A binder at this site on the Burkholderia VRR-NUC domain-containing protein has to cover a largely nonpolar patch of helix and strand while accommodating the charged side chains and exposed backbone around it. Burying the greasy surface is favorable, but any polar group stripped of water needs a new partner. The binder here is a nanobody of 123 residues. All structures and binding effects below are computed, and none is measured.

Target sequence: MSATPEGKIKAKVKLLLKAFNVYQHWPVLRGEGSPTLDCNACAGGYYFTIETKAEGKRPTARQQITMGEARAAGAFVFVVSDDESLLRLKCYLEILLAPDFRGA

Starting nanobody: EVQLLESGGGEVQPGGSLRLSCAASGFTYSDYILSWYRQAPGKQREWVSVIKPGDRTYYAESVKGRFTISRDNAKNTLYLQMSSLRAEDTAVYYCVRLDEYIEGGYRYMSLYWGQGTLVTVKP

Predicted starting complex, target first:
């Protein structure tokens, strides 16, 4: 578990996605040429991407371009930087991915 | 401007029933996903139920079999029928709407919350 502010947010996002059985891929970008956001995710037929930032930080200009490209391709884009934005992501997951209750 | 207004909260005895309503303005139609959340004192907001296009309904385990979500698209109103109420159901209840739209070729989402209505189940 990372001790950095961004690493703490990243850990919380990973746990949240696991709780909803979201397929999540967190690319390691060091030595890679192509820019990407922190997480590529898929669940319920939805592709979405998530950028995590330390509280008070904003996506870079390059990240904003990547977000625009993802949205143009039909993806949902989230930026998570604090408890409020994390709760917002949770609400989206609950609403979009509401489980089909076995044993209804 | 989209506005959501909950009503129908109040005090009720254990085992009682209430029907919550959420009136929407700004003319939203059956394309929206609509949900109820609740927040008990000192706790985080908790998902309760959702109704999706085609009137597909889903419920949190804690309310399944006791609560029923529905809507009247002609009146643009969302309902939550609550029965067999327990003390643990005491909370402020919020209606929530997920809007999806496309602007400039980009897909966006908007999540809008009402002001809330208080439900109190007496001991």
């Amino acid at each position: 578990m990372s001790a950095t502010p961004e690493g703490k947010i990243k850990a919380k996002v990973k746990l949240l996605l696991k709780a909803f059985n979201v397929y999540q891929h967190w690319p390691v970008l060091r030595g890679e040429g192509s820019p990407t956001l922190d997480c590529n995710a898929c669940a319920g037929g939805y592709y979405f991407t998530i950028e995590t930032k330390a509280e008070g930080k904003r996506p870079t200009a390059r990240q904003q371009i990547t977000m625009g490209e993802a949205r143009a391709a039909g993806a949902f884009v989230f930026v998570v930087s604090d408890d409020e934005s994390l709760l917002r992501l949770k609400c989206y997951l609950e609403i979009l991915l509401a489980p089909d209750f076995r044993g209804a | 401007e989209v506005q959501l207004l909950e009503s129908g909260g109040g005090e009720v005895q254990p085992g009682g029933s209430l029907r919550l309503s959420c009136a929407a303005s700004g003319f939203t139609y059956s394309d929206y996903i609509l949900s109820w959340y609740r927040q008990a004192p000192g706790k985080q907001r908790e998902w309760v139920s959702v109704i999706k296009p085609g009137d597909r309904t889903y419920y949190a385990e804690s309310v399944k079999g006791r609560f029923t979500i529905s809507r009247d698209n002609a009146k643009n109103t969302l309902y939550l029928q609550m029965s067999s109420l327990r003390a643990e159901d005491t909370a402020v209840y919020y209606c929530v709407r997920l809007d999806e739209y496309i602007e400039g070729g980009y897909r966006y989402m908007s999540l809008y919350w009402g002001q809330g209505t208080l439900v109190t189940v007496k001991p």

Residues are numbered sequentially along each chain, not by an antibody scheme. Each step makes one or more swaps in the parent, the best design up to that point.

## Step 1: Tyr58Val

Binder Tyr58, in CDR2, rests against target Ala98. Swapping it for valine is predicted to leave the binder about as potent as the parent, which stays. Valine touches target Ala98 and Pro99, suggesting that a small nonpolar group serves this loop as well as a ring.

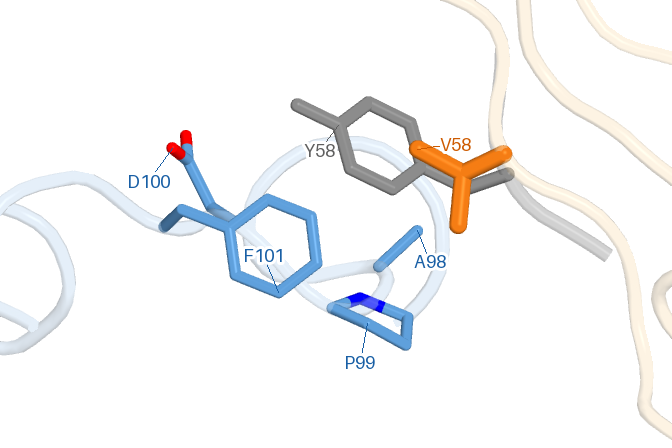
Tyr58Val beside target Ala98, Pro99, Asp100 and Phe101, with the old side chain gray, the new one orange and target residues blue. Here and below, any dashes link polar atoms that lie close in one sampled model; the text follows the consensus of the predictions, so the two can differ.

## Step 2: Ser35Gln and Tyr59Asp

Binder Ser35, in CDR1, touches target Ile95, while Tyr59, in CDR2, makes no lasting contact. Predicted binding after swaps to glutamine and aspartate is sharply reduced, and the parent stays. The variant cannot be placed reliably on the target. Glutamine may be too long for the space beside target Ile95, but the aspartate could also be responsible.

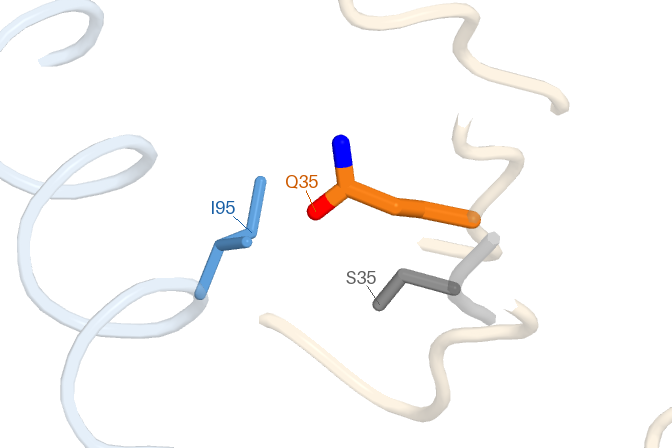
Ser35Gln beside target Ile95.

## Step 3: Val50Trp and Tyr106Leu

Binder Val50, in CDR2, grazes target Ile95, and Tyr106, in CDR3, lies against target Gly68, Arg71 and Ala72. With tryptophan and leucine in their places, the variant is expected to lose much of its affinity, and it is dropped. Its binding geometry is uncertain. Crowding by the bulky tryptophan is plausible, though the two effects cannot be separated.

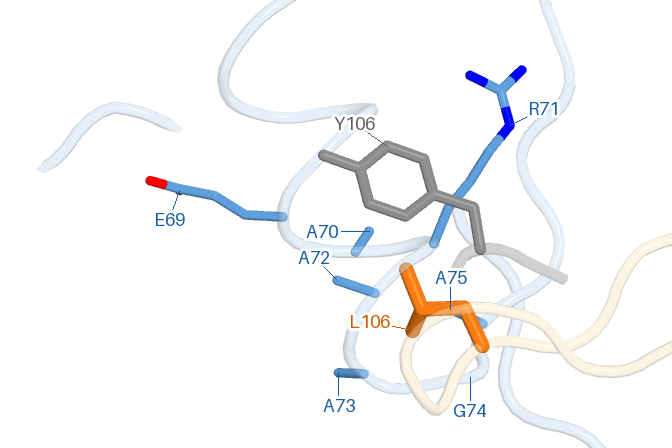
Tyr106Leu, overlaid on the parent's pose, near target Arg71, Ala72 and their neighbors.

## Step 4: Ser35Met and Met109Ile

Binder Ser35 sits against target Ile95, and Met109, in CDR3, reaches among target Phe76, Phe78, Tyr92 and Leu96. Next to the parent, the variant with Ser35Met and Met109Ile is predicted to bind far worse and is set aside. No dependable model of the complex emerges. Branched isoleucine may fit the aromatic cluster less well than flexible methionine, or position 35 may again be overfilled.

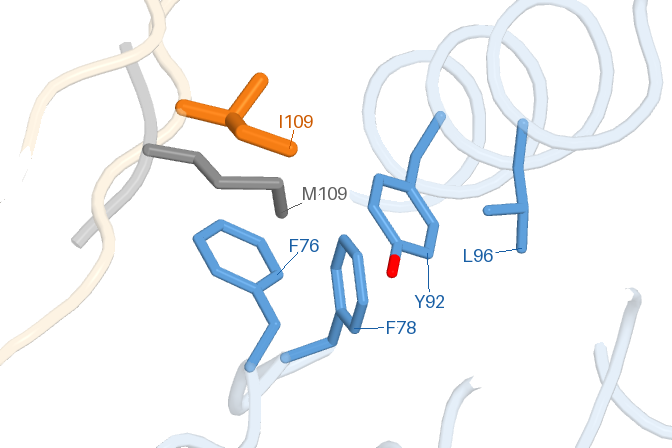
Met109Ile among target Phe76, Phe78, Tyr92 and Leu96.

## Step 5: Arg107Phe

Phenylalanine replaces binder Arg107, a CDR3 residue touching target Phe76. The variant's computed affinity comes out behind the parent's, so arginine stays. Its placement is too uncertain to show new contacts. A ring might seem a natural partner for target Phe76, but arginine's reach, flexibility or charge apparently matters more.

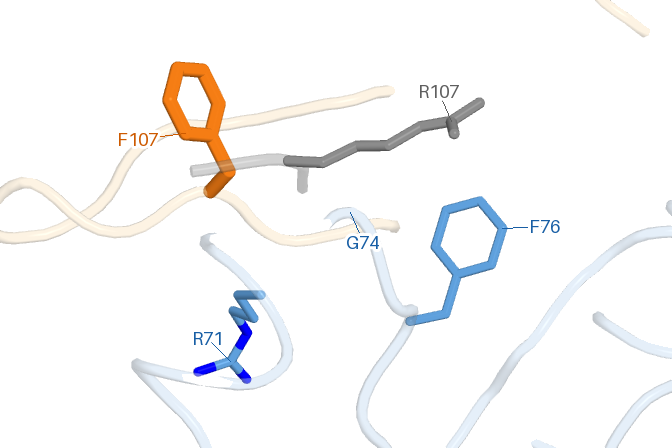
Arg107Phe, overlaid on the parent's pose, with target Arg71, Gly74 and Phe76.

## Step 6: Lys52Leu

Binder Lys52, in CDR2, hydrogen-bonds to the backbone of target Leu96. Swapping it for leucine is predicted to render the binder far less potent, and the parent stays. The bound arrangement is unresolved. Carbonyls at the end of a helix lack their usual hydrogen-bond partners, so the likely problem is that leucine's side chain has no donor to offer them.

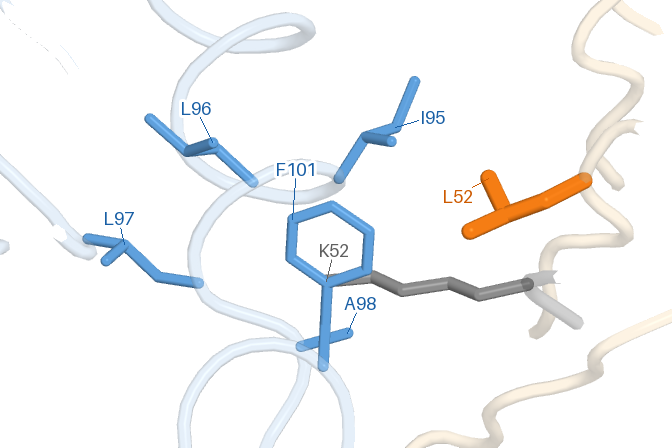
Lys52Leu near target Ile95, Leu96, Leu97, Ala98 and Phe101.

## Step 7: Tyr106Pro and Arg107Glu

Binder Tyr106 covers target Gly68, Arg71 and Ala72, and its neighbor Arg107 meets target Phe76. Modelled binding after swaps to proline and glutamate is reduced, and neither is kept. No trustworthy pose is available. Proline may bend CDR3 unfavorably, and losing arginine may carry a cost, as it does in step 5.

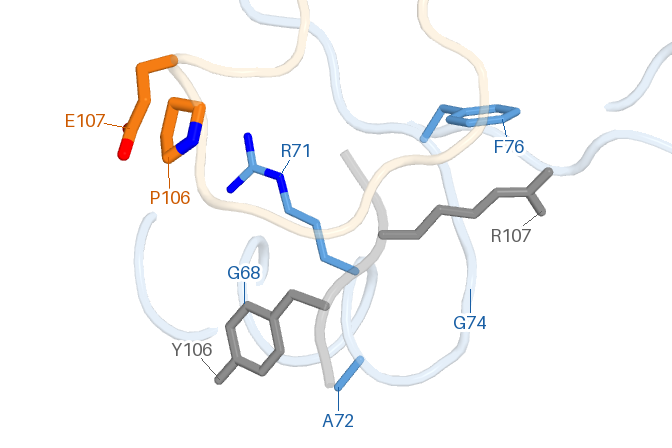
Tyr106Pro and Arg107Glu, overlaid on the parent's pose, with target Gly68, Arg71, Ala72 and Phe76.

## Step 8: Glu100Arg and Leu111Phe

In the binder's CDR3, Glu100 touches target Phe76 and Leu111 touches target Tyr92. With arginine and phenylalanine there, the variant is expected to keep roughly the affinity of the parent, which stays.

Arginine still meets target Phe76, while the new ring shifts to target Cys91 and Ile95. Binder Lys52 gains a hydrogen bond to the target's Ala98 backbone, and binder Arg107 leaves target Phe76. These changes may offset each other, and position 100 does not seem to need a negative charge.

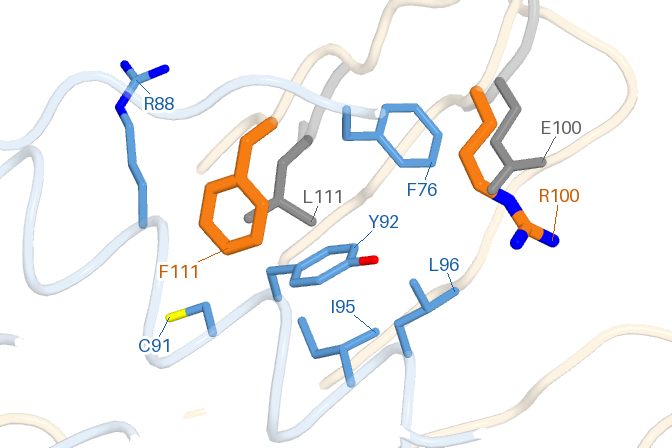
Leu111Phe and Glu100Arg with target Phe76, Cys91, Tyr92 and Ile95.

## Step 9: Glu100Pro and Tyr106Gln

Proline replaces binder Glu100, beside target Phe76, and glutamine replaces binder Tyr106, against target Gly68, Arg71 and Ala72. Next to the parent, this variant is predicted to bind better, and it becomes the new parent.

Both positions keep their partners, and binder Lys52 gains a hydrogen bond to the target's Ile95 backbone. Proline may stiffen CDR3 or spare the cost of holding a carboxylate against a ring, but the gain belongs to the pair.

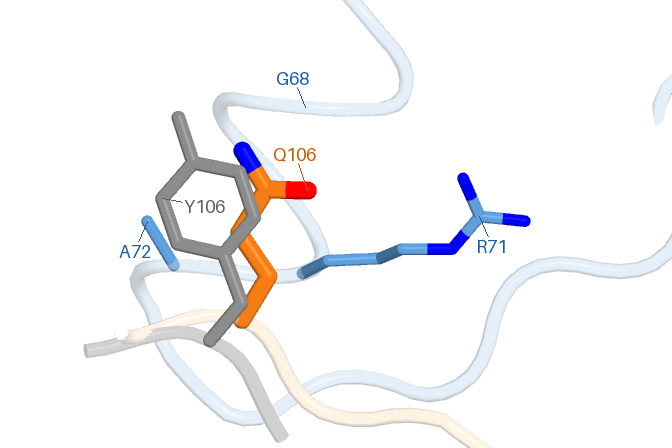
Tyr106Gln against target Gly68, Arg71 and Ala72.

## Step 10: Glu103Pro

Binder Glu103, in CDR3, has no persistent contact with the target. With proline there, computed affinity comes out far behind the parent's, so glutamate stays. Proline makes no lasting contact either, yet binder Gln106 loses target Gly68 and Arg71, and binder Lys52 loses its bond to target Ile95. The restricted backbone probably reshapes the loop and displaces residues that do touch.

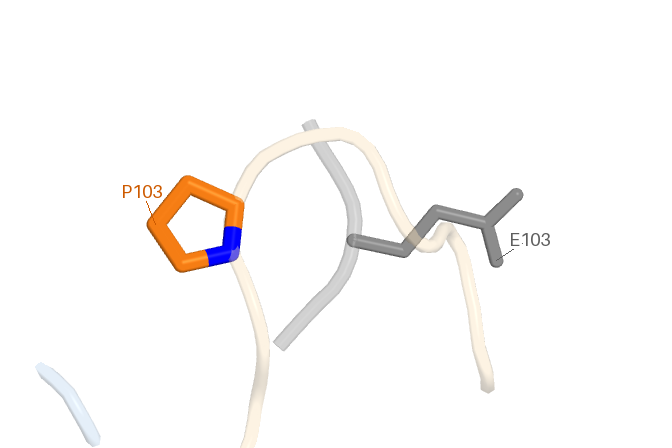
Glu103Pro, with no target residue close enough to draw.

## Step 11: Ser30Asp and Tyr59Arg

Neither binder Ser30, in CDR1, nor Tyr59, in CDR2, consistently touches the target. Swapping them for aspartate and arginine is predicted to render the binder more potent, and both swaps carry forward.

The new residues also lack steady partners, but binder Arg107 now reaches target Ala75, and framework Trp113 reaches target Leu87. The contacts offer no direct explanation, so an effect on loop shape or electrostatics is only a guess.

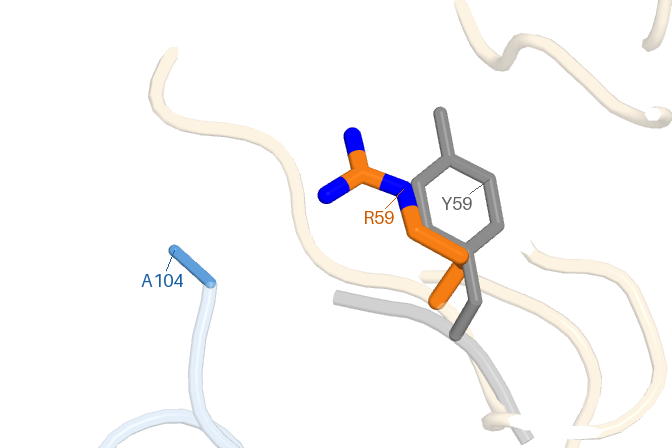
Tyr59Arg with target Ala104.

## Step 12: Pro100Met

Binder Pro100 lies against target Phe76. Predicted binding after a swap to methionine is improved, making this variant the parent.

Methionine keeps that contact, and its flexible, nonpolar chain probably fits the ring better. Binder Tyr37 gains a hydrogen bond to the target's Cys91 backbone, and binder Leu98 gains contact with target Tyr92. Binder Lys52 trades its backbone partner Ile95 for Ala98 on the target and loses its packing against target Leu96, while binder Arg107 releases target Ala75.

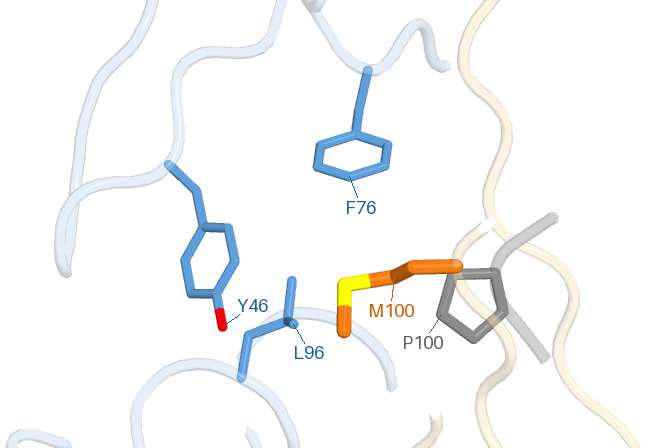
Pro100Met with target Tyr46, Phe76 and Leu96.

## Step 13: Val96Tyr and Leu98Glu

At the start of CDR3, binder Val96 brushes target Ile95, and binder Leu98 nestles among target Tyr92, Ile95 and Leu96. With tyrosine and glutamate there, the variant is expected to lose a great deal of affinity and is dropped.

Tyrosine reaches target Cys91 and Ile95, but glutamate retains only Ile95. Binder Ser35 and Tyr37 lose that residue as Val50 and Lys52 move onto it, and the lysine gives up its bond to target Leu96. A charge in this greasy patch is a likely cause, perhaps compounded by tyrosine's bulk.

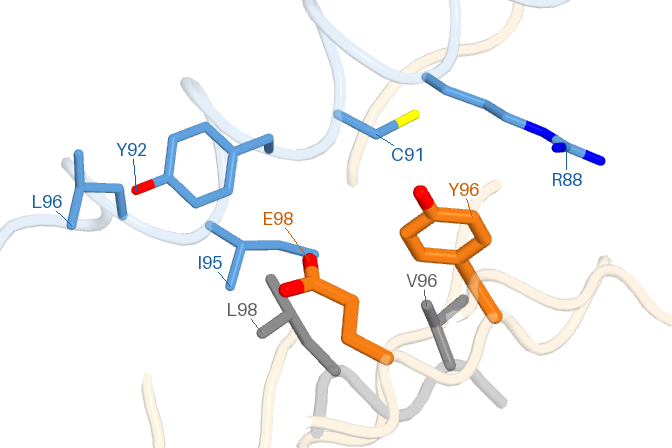
Leu98Glu and Val96Tyr with target Cys91, Tyr92, Ile95 and Leu96.

## Step 14: Leu98Phe and Leu111Phe

Binder Leu98 touches target Tyr92, Ile95 and Leu96, while binder Leu111 leans on that tyrosine and hydrogen-bonds to it through its own backbone. Next to the parent, the double phenylalanine variant is modelled to bind far worse, so both leucines stay.

Binder Phe98 misses target Ile95, and Phe111 spreads over target Arg88, Cys91 and Tyr92. Binder Met109 loses target Leu96, and binder Tyr37 loses its bond to target Cys91. Since Leu111Phe is tolerated in step 8, albeit in different company, crowding from position 98 or from both rings together seems likely.

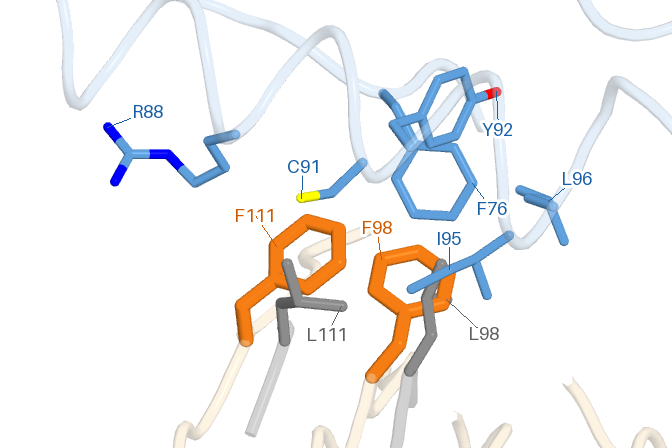
Leu111Phe and Leu98Phe with target Arg88, Cys91, Tyr92, Ile95 and Leu96.

## Step 15: Tyr108Glu

Binder Tyr108, in CDR3, lies against target Arg71. The predicted affinity of the glutamate variant comes out behind the parent's, and tyrosine stays. Glutamate forms a salt bridge with the arginine, but binder Gln106 loses target Gly68, and binder Leu111 loses its bond to target Tyr92. An ion pair competing with water may be worth less than the ring's broad contact.

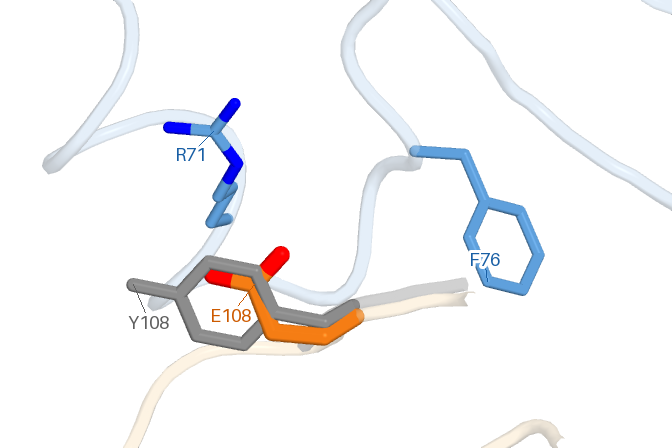
Tyr108Glu with target Arg71 and Phe76.

## Step 16: Ser35Val and Lys52Tyr

Binder Ser35 touches target Ile95, and Lys52 hydrogen-bonds to the backbone of target Leu96 and Ala98. Swaps to valine and tyrosine are predicted to render the binder less potent, and the parent stays.

Both new residues touch target Ile95, and tyrosine bonds to its backbone. Binder Tyr37 loses its bond to target Cys91 and its packing against Glu94, and binder Leu111 loses its bond to target Tyr92. A hydroxyl may only partly replace lysine's charged donor, though valine could contribute too.

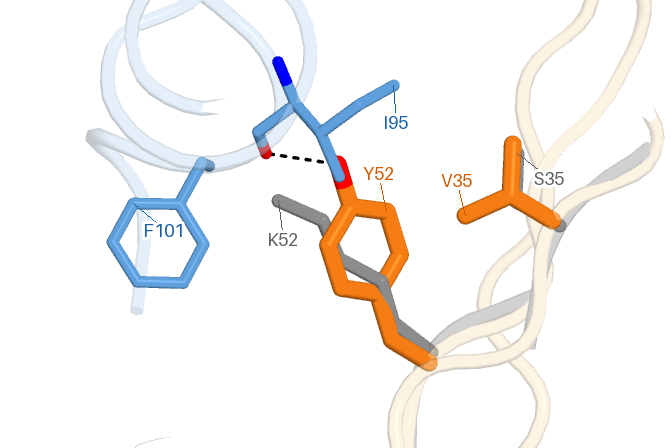
Lys52Tyr and Ser35Val near target Ile95 and Phe101, with the parent overlaid on the variant's pose.

## Step 17: Ile33Leu and Arg107Phe

Binder Ile33, in CDR1, touches target Ile95. Binder Arg107 meets target Gly74 and Phe76 and shares a backbone-to-backbone hydrogen bond with target Arg71. Computed binding after swaps to leucine and phenylalanine is reduced, and neither is kept.

Leucine holds its contact, while phenylalanine loses only target Phe76. Binder Tyr58 and Arg59 pick up target Asp100 and Phe101, respectively, but binder Leu111 loses its bond to target Tyr92. Step 5 points to Arg107Phe as the likelier cause.

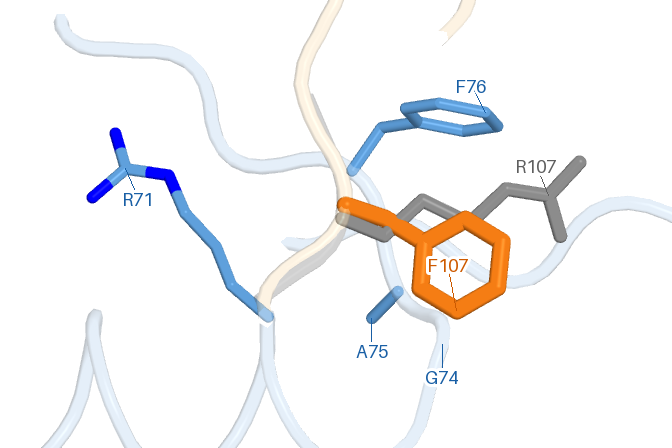
Arg107Phe with target Arg71, Gly74, Ala75 and Phe76.

## Step 18: Gln106Glu

Binder Gln106 rests on target Gly68, Arg71 and Ala72. The glutamate variant is expected to keep about the same affinity, so the parent stays. Glutamate has the same partners and forms no salt bridge, suggesting that charge adds little here. Elsewhere, binder Tyr58 gains target Asp100, and binder Lys52 loses its bond to target Ala98.

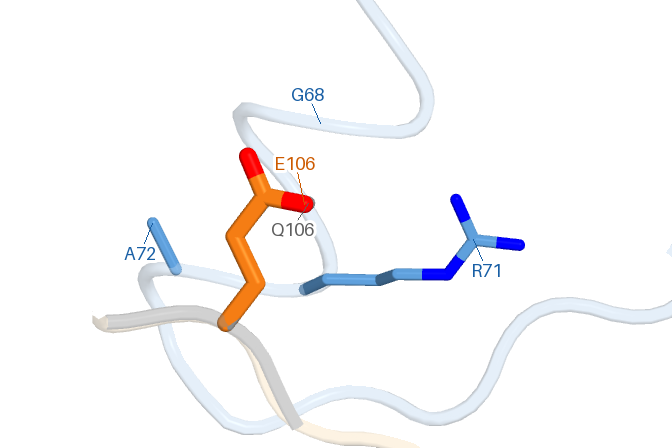
Gln106Glu against target Gly68, Arg71 and Ala72.

## Step 19: Ile33Leu and Ser110Gly

Binder Ile33 contacts target Ile95, and Ser110, in CDR3, only skims target Tyr92. With leucine and glycine there, the variant is predicted to bind about as well as the parent, which is retained.

Leucine keeps its partner, and the backbones of binder Gly110 and Asp99 bond to target Tyr92. Binder Met100 and Lys52 add packing against target Tyr46 and Ala98, respectively. These gains may be cancelled as binder Tyr37 loses its bond to target Cys91, and binder Leu98 and Gln106 slip from target Leu96 and Gly68.

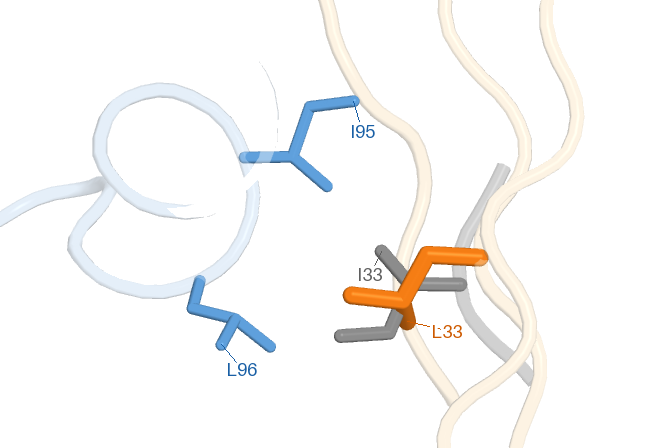
Ile33Leu beside target Ile95 and Leu96.

## What this target wants

The best design is the step 12 variant, which differs from the start by Ser30Asp, Tyr59Arg, Glu100Met and Tyr106Gln. It is predicted to bind far better than the start, and its interface is modelled with confidence.

Final nanobody: EVQLLESGGGEVQPGGSLRLSCAASGFTYDDYILSWYRQAPGKQREWVSVIKPGDRTYRAESVKGRFTISRDNAKNTLYLQMSSLRAEDTAVYYCVRLDMYIEGGQRYMSLYWGQGTLVTVKP

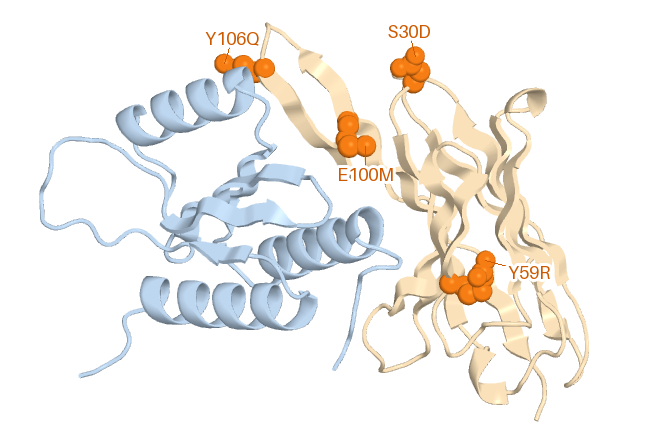
The final complex, with the target pale blue, the binder pale orange and side chains that differ from the start as orange spheres.

The predictions favor a closely fitted nonpolar core. Binder Ile33, Ser35, Tyr37 and Leu98 surround target Ile95, Met109 sits among target Phe76, Phe78, Tyr92 and Leu96, and Leu111 covers target Tyr92. Framework Trp47 and Trp113 flank this core. At binder position 100, methionine is preferred to proline against target Phe76.

Around the core, they favor hydrogen-bond donors: binder Lys52 for the backbone at the end of the target helix, and Tyr37, which no step varies, for target Cys91 and Glu94. Binder Arg107 and Tyr108 are best retained, whereas positions 33, 58, 106 and 110 appear to allow some variation. Binder Asp30 and Arg59 help as a pair without steady contact.

The predictions argue against leucine at binder position 52, proline at 103, and trading the ring at 108 for a salt bridge. On the weaker evidence of paired swaps, they also favor keeping positions 35, 50 and 96 small, retaining methionine at 109, and avoiding charge or extra bulk at 98.